# Fitting a nanobody to a phage protein from a Saprospiraceae bacterium

The site on this phage protein posed a mixed chemical problem. A helix presented greasy leucine and methionine side chains among lysines, while nearby loops combined phenylalanines with charged residues. A binder had to cover the nonpolar parts without stranding polar groups away from water.

The effect of each substitution was inferred from modelling, so structures and outcomes alike were computed rather than measured.

Target: MKEPKLFEKAIDWAKKKGFSNIKANTEDYETPVKFARDGEEDQPFIPDITATRLGSKNYVEIALKTDDTARRVSKWKLLSTLAAMKSGKLFLLAPKGHKAFTVDLIKKHHINATVESI

Starting nanobody: QVKLEESGGGLVQAGGSLRLSCAASERSENVLSMAWFRQAPGAEREFVAVIDWSTGTPYYADSVKGRFTISRDNAKVTVYLQMNNLKREDTAVYFCAVLLREIVGGPLGQYAYWGQGTQVTVSS

The predicted pose of the binder on its target:
Amino acid sequence: MKEPKLFEKAIDWAKKKGFSNIKANTEDYETPVKFARDGEEDQPFIPDITATRLGSKNYVEIALKTDDTARRVSKWKLLSTLAAMKSGKLFLLAPKGHKAFTVDLIKKHHINATVESI
Amino acid sequence: QVKLEESGGGLVQAGGSLRLSCAASERSENVLSMAWFRQAPGAEREFVAVIDWSTGTPYYADSVKGRFTISRDNAKVTVYLQMNNLKREDTAVYFCAVLLREIVGGPLGQYAYWGQGTQVTVSS
């Protein structure tokens, strides 16, 4: 679970960008819809934040250097695909020191996403 | 224009099975993913399953895991949804979607197209 302060920053970012109907995997928010990988039903992907803008469905992920790069890549590819189908985007919000890693990761794995600092 | 032709819906008793099909009028090389969504009466359209076209990797909504299987025939540009152990809450119009890579007035992009939907009704 990511720290509540990071969620506060990411939610503030979404509000400033004009997003509404915000769901977030943190206290005081409705949890986003979960996704199951084939064969990993007990470890679902839970988006950090989902939000809408102009009728689009968007996913917002707090992008940190993590232990499980392969699982993160699979999650972001899925969320990018689902966003595109609903006319939205995957946003990757990187705190200081995490942006360069995030940019390199999505380049390497050909993930369609927008990286922004928080 | 991309056309999606869905089939296989109908009336089935609870505990039964149905297989949905959706063929896209598009080259397989342009397909990024194909998916199923559904919309129950009075509800918003919700995700059911998606398959990555290049790898064949499937993902499911938590509510259908273990009961539904998405698969593809790459050559026919066709996606399938095998629905087993159907429940009353599965009653909905099921929509096929395709995500394509294509050029629309500019650089290469990703665009989604939707089918007309096929009704699935689960009775007791």

Numbering runs sequentially along each chain, without an antibody scheme, and residues are the binder's unless marked as the target's. Each step was made on the incumbent, the best design up to then.

## Step 1: p.Leu32Tyr

Leu32, in CDR1, had no steady target contact. The p.Leu32Tyr variant's affinity was estimated to be lower than the incumbent's, and it was dropped. Tyr32 only grazed target Lys77 and Thr81, which did not explain the loss.

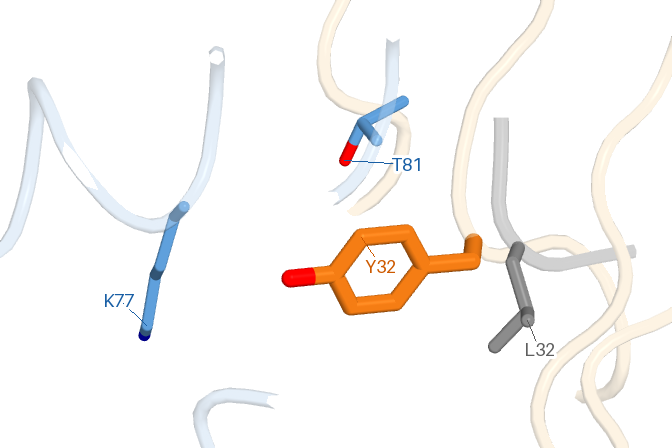
The p.Leu32Tyr site, with the old side chain gray, the new one orange, and target Lys77 and Thr81 blue. Only one of the repeated predictions is pictured each time, with dashes for its possible hydrogen bonds; the description keeps to bonds found in a majority of the models.

## Step 2: p.Glu102Arg

Glu102, in CDR3, made no lasting contact with the target. The predicted consequence of p.Glu102Arg was stronger binding, and the variant became the incumbent. Arg102 made no lasting contact either, so the benefit of reversing this charge had no visible explanation.

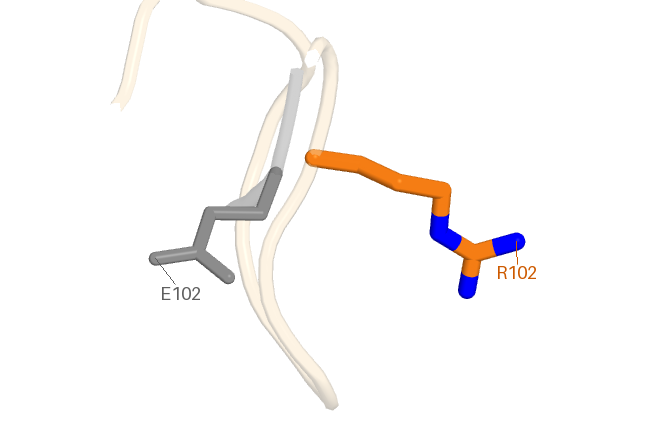
The p.Glu102Arg site, with no target residue near enough to draw.

## Step 3: p.Leu32Tyr + p.Pro58Ala + p.Gln110Glu

Leu32 was free of the target, Pro58 in CDR2 rested on target Asp38, and Gln110 in CDR3 lay against target Ala84 and Asn112. With these substitutions the modelled complex strengthened, and all three were carried forward.

Ala58 formed a backbone-to-backbone hydrogen bond with target Asp38, on which Tyr60 now also packed. Tyr32 grazed target Lys77 and Thr81, and Glu110 brushed target Asn112. Alanine has the backbone NH that proline lacks, a plausible source of the gain, though this step could not apportion credit.

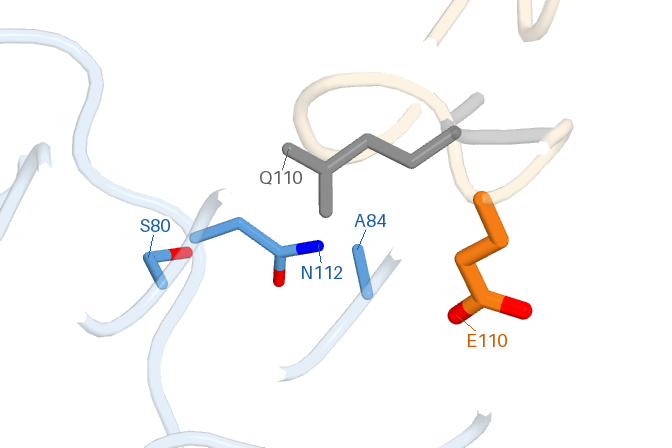
The p.Gln110Glu site with target Ser80, Ala84 and Asn112.

## Step 4: p.Tyr59Lys + p.Leu99Met + p.Leu108Ser

Tyr59, in CDR2, packed against target Arg37, Phe45 and Leu78. In CDR3, Leu99 covered target Thr81, Ala84 and Met85, while Leu108 had no steady contact. For complex formation, the prediction was a large loss, and the set was discarded.

The nanobody adopted another pose. Lys59 hydrogen-bonded to the backbone of target Ser87, Met99 lay on target Leu82, Met85 and Lys86, and Ser108 skimmed target Lys34. Altering two packing residues at once may have unseated the original arrangement.

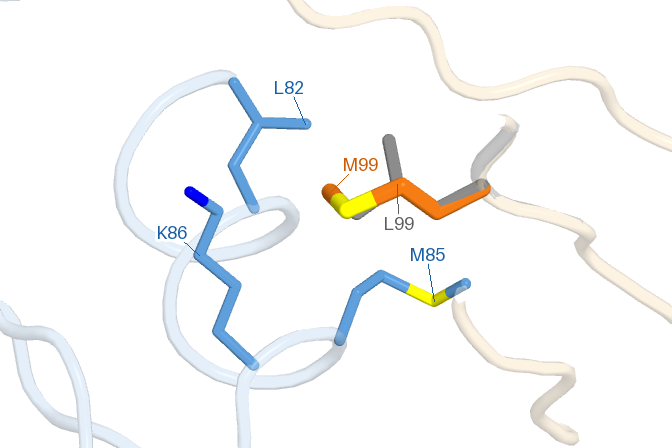
The p.Leu99Met site in superposed binders, with target Leu82, Met85 and Lys86.

## Step 5: p.Ser33Lys

Ser33, in CDR1, lightly touched target Thr81 and Met85. The p.Ser33Lys binder was predicted to bind far more weakly than the incumbent and was rejected.

Lys33 hydrogen-bonded to target Thr81, and Asp62 gained a backbone hydrogen bond with target Lys34, but Val50 lost its packing on target Leu82. The long side chain probably displaced the helix, at a cost that new hydrogen bonds did not repay.

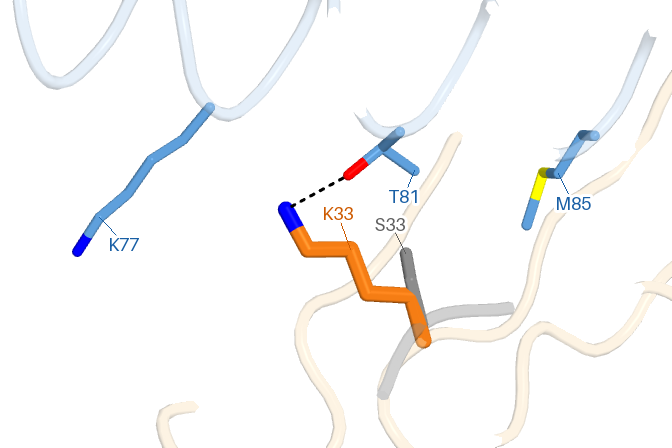
The p.Ser33Lys site with target Lys77, Thr81 and Met85.

## Step 6: p.Val50Phe

Val50, in CDR2, sat against target Leu82. The computed verdict on p.Val50Phe was a probable large loss of affinity, so valine stayed. Phe50 met target Leu78 and Thr81 instead. Both side chains are nonpolar, which suggested that the ring was too big for the space beside target Leu82.

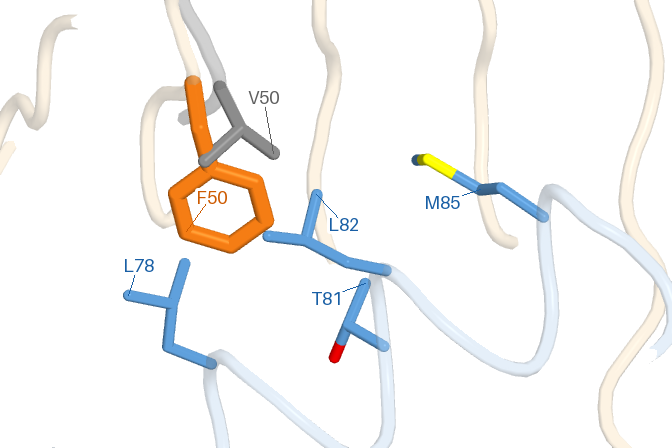
The p.Val50Phe site with target Leu78, Thr81, Leu82 and Met85.

## Step 7: p.Ser33Thr + p.Thr57Ile + p.Glu110Tyr

Ser33 grazed target Thr81 and Met85, Thr57 in CDR2 leaned on target Arg37, and Glu110 brushed target Asn112. This variant's estimated affinity fell far below the incumbent's, and none of the three was kept.

Thr33 packed on target Thr81, Ile57 stayed on target Arg37, and Tyr110 lay on target Asn112 while hydrogen-bonding to the backbone of target His110. Val50 again left target Leu82. Extra bulk at position 33 would fit with step 5, but the cause was not isolated.

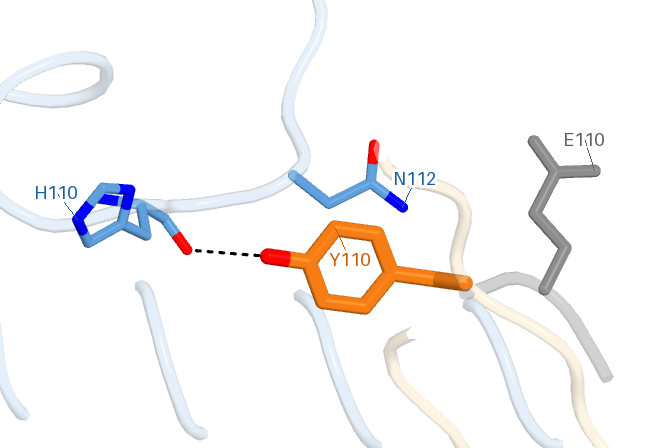
The p.Glu110Tyr site with target His110 and Asn112.

## Step 8: p.Tyr59Met

Tyr59 spanned target Arg37, Phe45 and Leu78. The modelled consequence of p.Tyr59Met was weakened binding, and tyrosine was retained.

Met59 kept those partners and reached target Ser74, and Asp62 bonded to the backbone of target Lys34, yet Val50 came off target Leu82. A flat, rigid ring probably braced this junction of loop and helix better than a flexible chain.

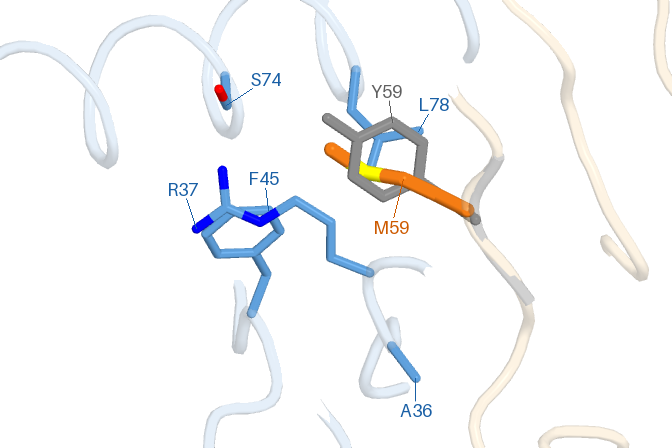
The p.Tyr59Met site with target Ala36, Arg37, Phe45, Ser74 and Leu78.

## Step 9: p.Tyr32Ser + p.Tyr59Glu + p.Val98Met

Tyr32 grazed target Lys77 and Thr81, Tyr59 held target Arg37, Phe45 and Leu78, and Val98 in CDR3 skimmed target Met85. Owing to these substitutions the predicted complex weakened, and they were set aside.

The pose changed, with Ser32, Glu59 and Met98 only brushing target Lys86, Ser87 and Met85, respectively. As in step 4, a charge at position 59 accompanied the move, suggesting a poor match to the largely nonpolar patch, although the other substitutions could have contributed.

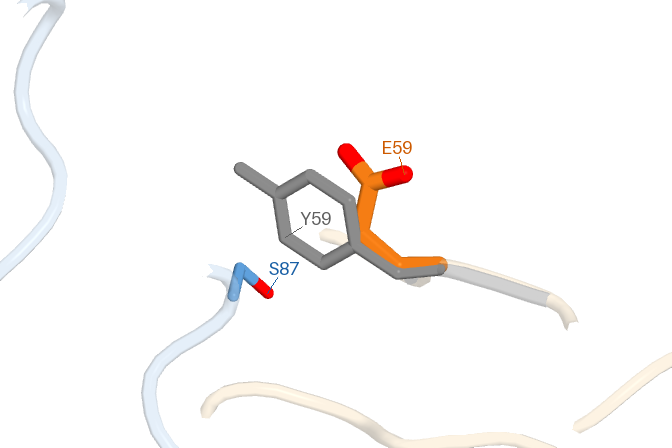
The p.Tyr59Glu site in superposed binders, with target Ser87.

## Step 10: p.Ala58Pro

Ala58 shared a backbone hydrogen bond with target Asp38. Restoring proline meant a large predicted loss in complex formation, so alanine remained.

Pro58 made only glancing contact with target Ala36, Arg37 and Asp38, and the hydrogen bond vanished. This reversal isolated one part of step 3 and supported the inference that position 58 needed a free backbone NH.

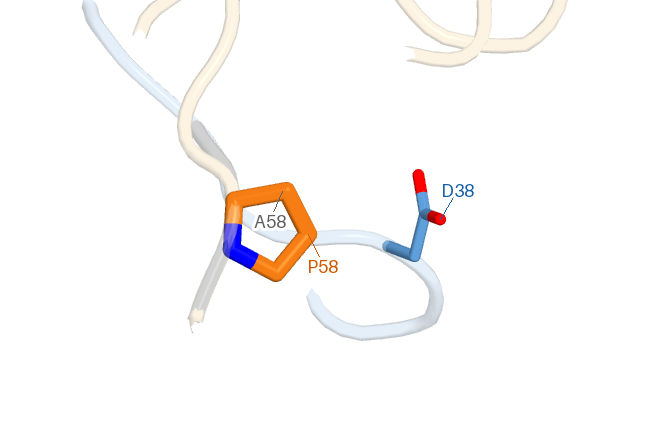
The p.Ala58Pro site with target Asp38.

## Step 11: p.Ala97Phe

Ala97, at the base of CDR3, lay just within reach of target Met85. The p.Ala97Phe binder was computed to bind much more weakly than the incumbent and was not kept.

Phe97 packed on target Met85 and Ser33 hydrogen-bonded to target Thr81, but Val50 lost target Leu82. The ring probably propped up the helix where alanine had let it settle.

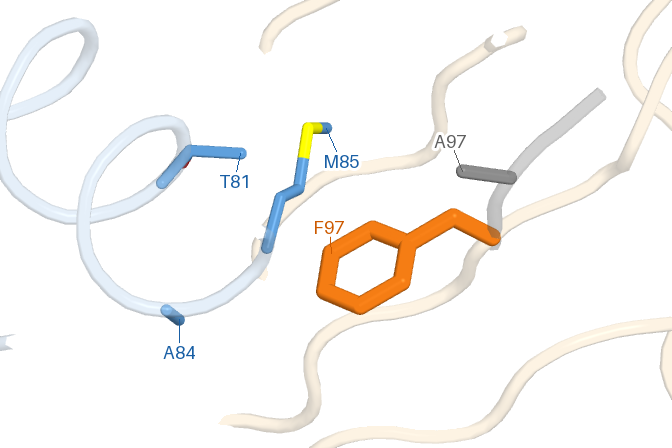
The p.Ala97Phe site with target Thr81, Ala84 and Met85.

## Step 12: p.Met34Leu

Met34, in CDR1, made marginal contact with target Met85. Modelling pointed to a probable loss of affinity for p.Met34Leu, and methionine stayed.

Leu34 had no steady contact, Asp62 engaged target Lys34, and Val50 slipped off target Leu82. This position usually faces into a nanobody's core, so branching there may have reshaped the binding surface indirectly.

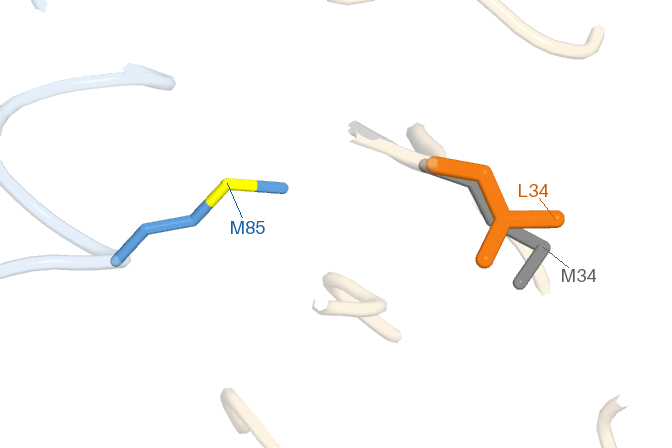
The p.Met34Leu site with target Met85.

## Step 13: p.Tyr59Asp + p.Ala97Ile + p.Leu99Phe

Tyr59 rested on target Arg37, Phe45 and Leu78, Ala97 grazed target Met85, and Leu99 covered target Thr81, Ala84 and Met85. The variant's affinity was estimated to be far lower than the incumbent's, and it was abandoned.

No reliable pose emerged, so no contacts could be read. Losing the ring at position 59 while crowding target Met85 was a plausible but unproven cause.

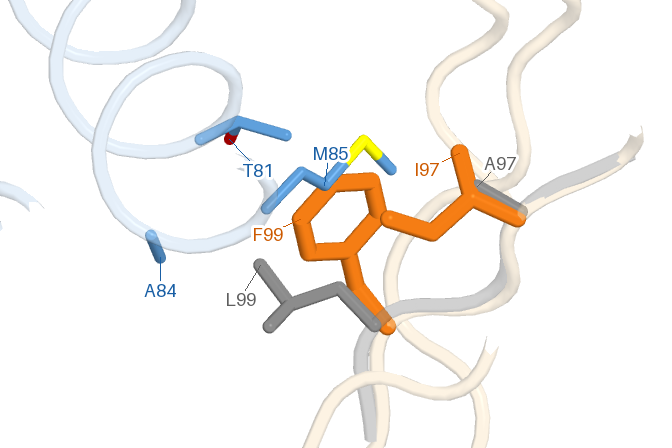
The p.Leu99Phe and p.Ala97Ile sites laid onto the incumbent's pose, with target Thr81, Ala84 and Met85.

## Step 14: p.Tyr32Phe

Tyr32 lightly touched target Lys77 and Thr81. The expected consequence of p.Tyr32Phe was essentially preserved binding, and the incumbent stood. Phe32 still grazed target Thr81, implying that the hydroxyl contributed little.

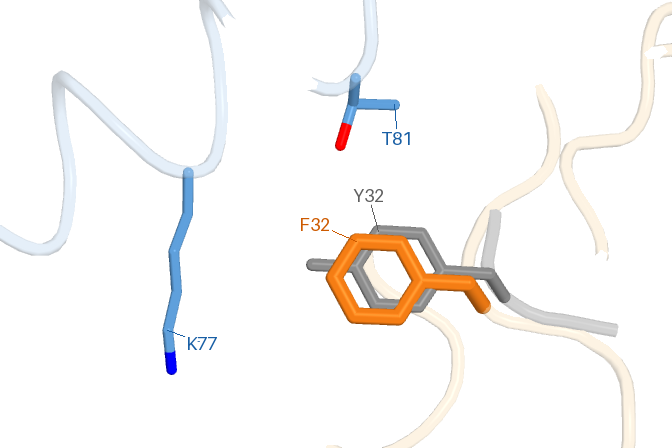
The p.Tyr32Phe site with target Lys77 and Thr81.

## Step 15: p.Glu29Phe

Glu29, in CDR1, had no persistent target contact. Owing to p.Glu29Phe the modelled complex strengthened, and this variant became the incumbent. Phe29 also stayed clear of the target. It may have steadied the loop, but the contacts offered no explanation.

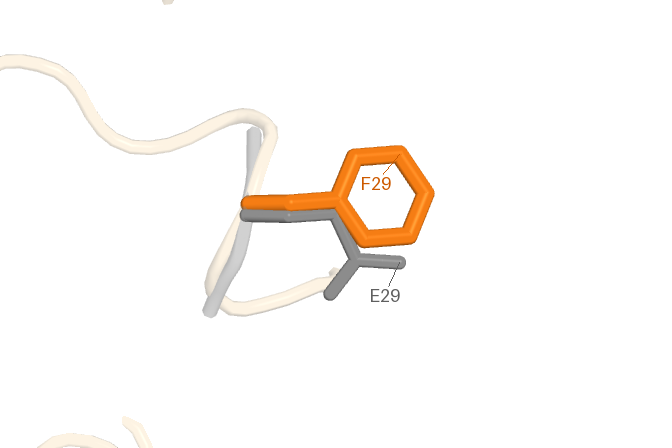
The p.Glu29Phe site, with no target residue near enough to draw.

## Step 16: p.Thr57Ser

In this incumbent, Thr57 only skimmed target Arg37. The prediction for p.Thr57Ser was no real difference in complex formation, and threonine was kept. Ser57 had no steady contact, while Ala58 now packed on target Asp38. The threonine methyl group appeared dispensable.

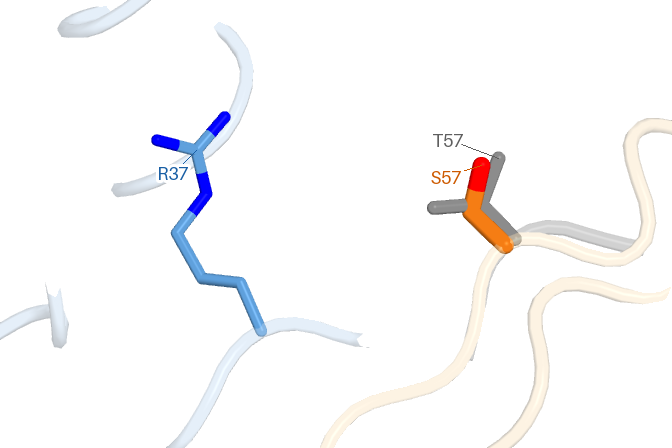
The p.Thr57Ser site with target Arg37.

## The resulting design

The best design carried p.Glu29Phe + p.Leu32Tyr + p.Pro58Ala + p.Glu102Arg + p.Gln110Glu. It was predicted to bind far better than the starting nanobody, with a confidently modelled interface.

Final nanobody: QVKLEESGGGLVQAGGSLRLSCAASERSFNVYSMAWFRQAPGAEREFVAVIDWSTGTAYYADSVKGRFTISRDNAKVTVYLQMNNLKREDTAVYFCAVLLRRIVGGPLGEYAYWGQGTQVTVSS

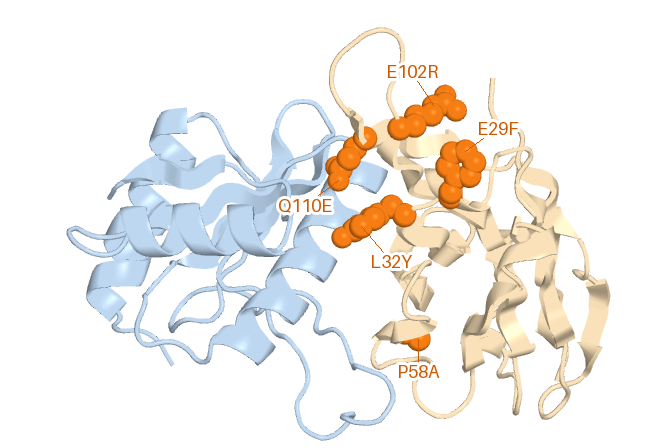
The final complex, with the target pale blue, the binder pale orange, and side chains that differ from the start as orange spheres.

## What this target wants from a binder

Along the helix, the predictions favored closely fitted nonpolar side chains. Ala35, Leu99, Ala112 and Trp114 surrounded target Met85, Phe37 lay on target Lys86, and Phe47 and compact Val50 covered target Leu82.

At the target's loops, they favored aromatic Tyr59 against target Arg37, Phe45 and nearby Leu78, flanked by backbone hydrogen bonds from Ala58 to target Asp38 and from Tyr60 to target Ala36. Further hydrogen bonds joined Glu110 to target Asn112, and Arg45, Lys65, Arg101 and Trp114 to the target's backbone. Phe29 and Arg102 helped without steady contact.

The predictions disfavored proline at 58, leucine at 34, added bulk at 33, 50 or 97, and every tested replacement of Tyr59, though the charged ones came only in combination. Losing the contact between Val50 and target Leu82 repeatedly accompanied weaker predicted binding, even when new contacts appeared elsewhere.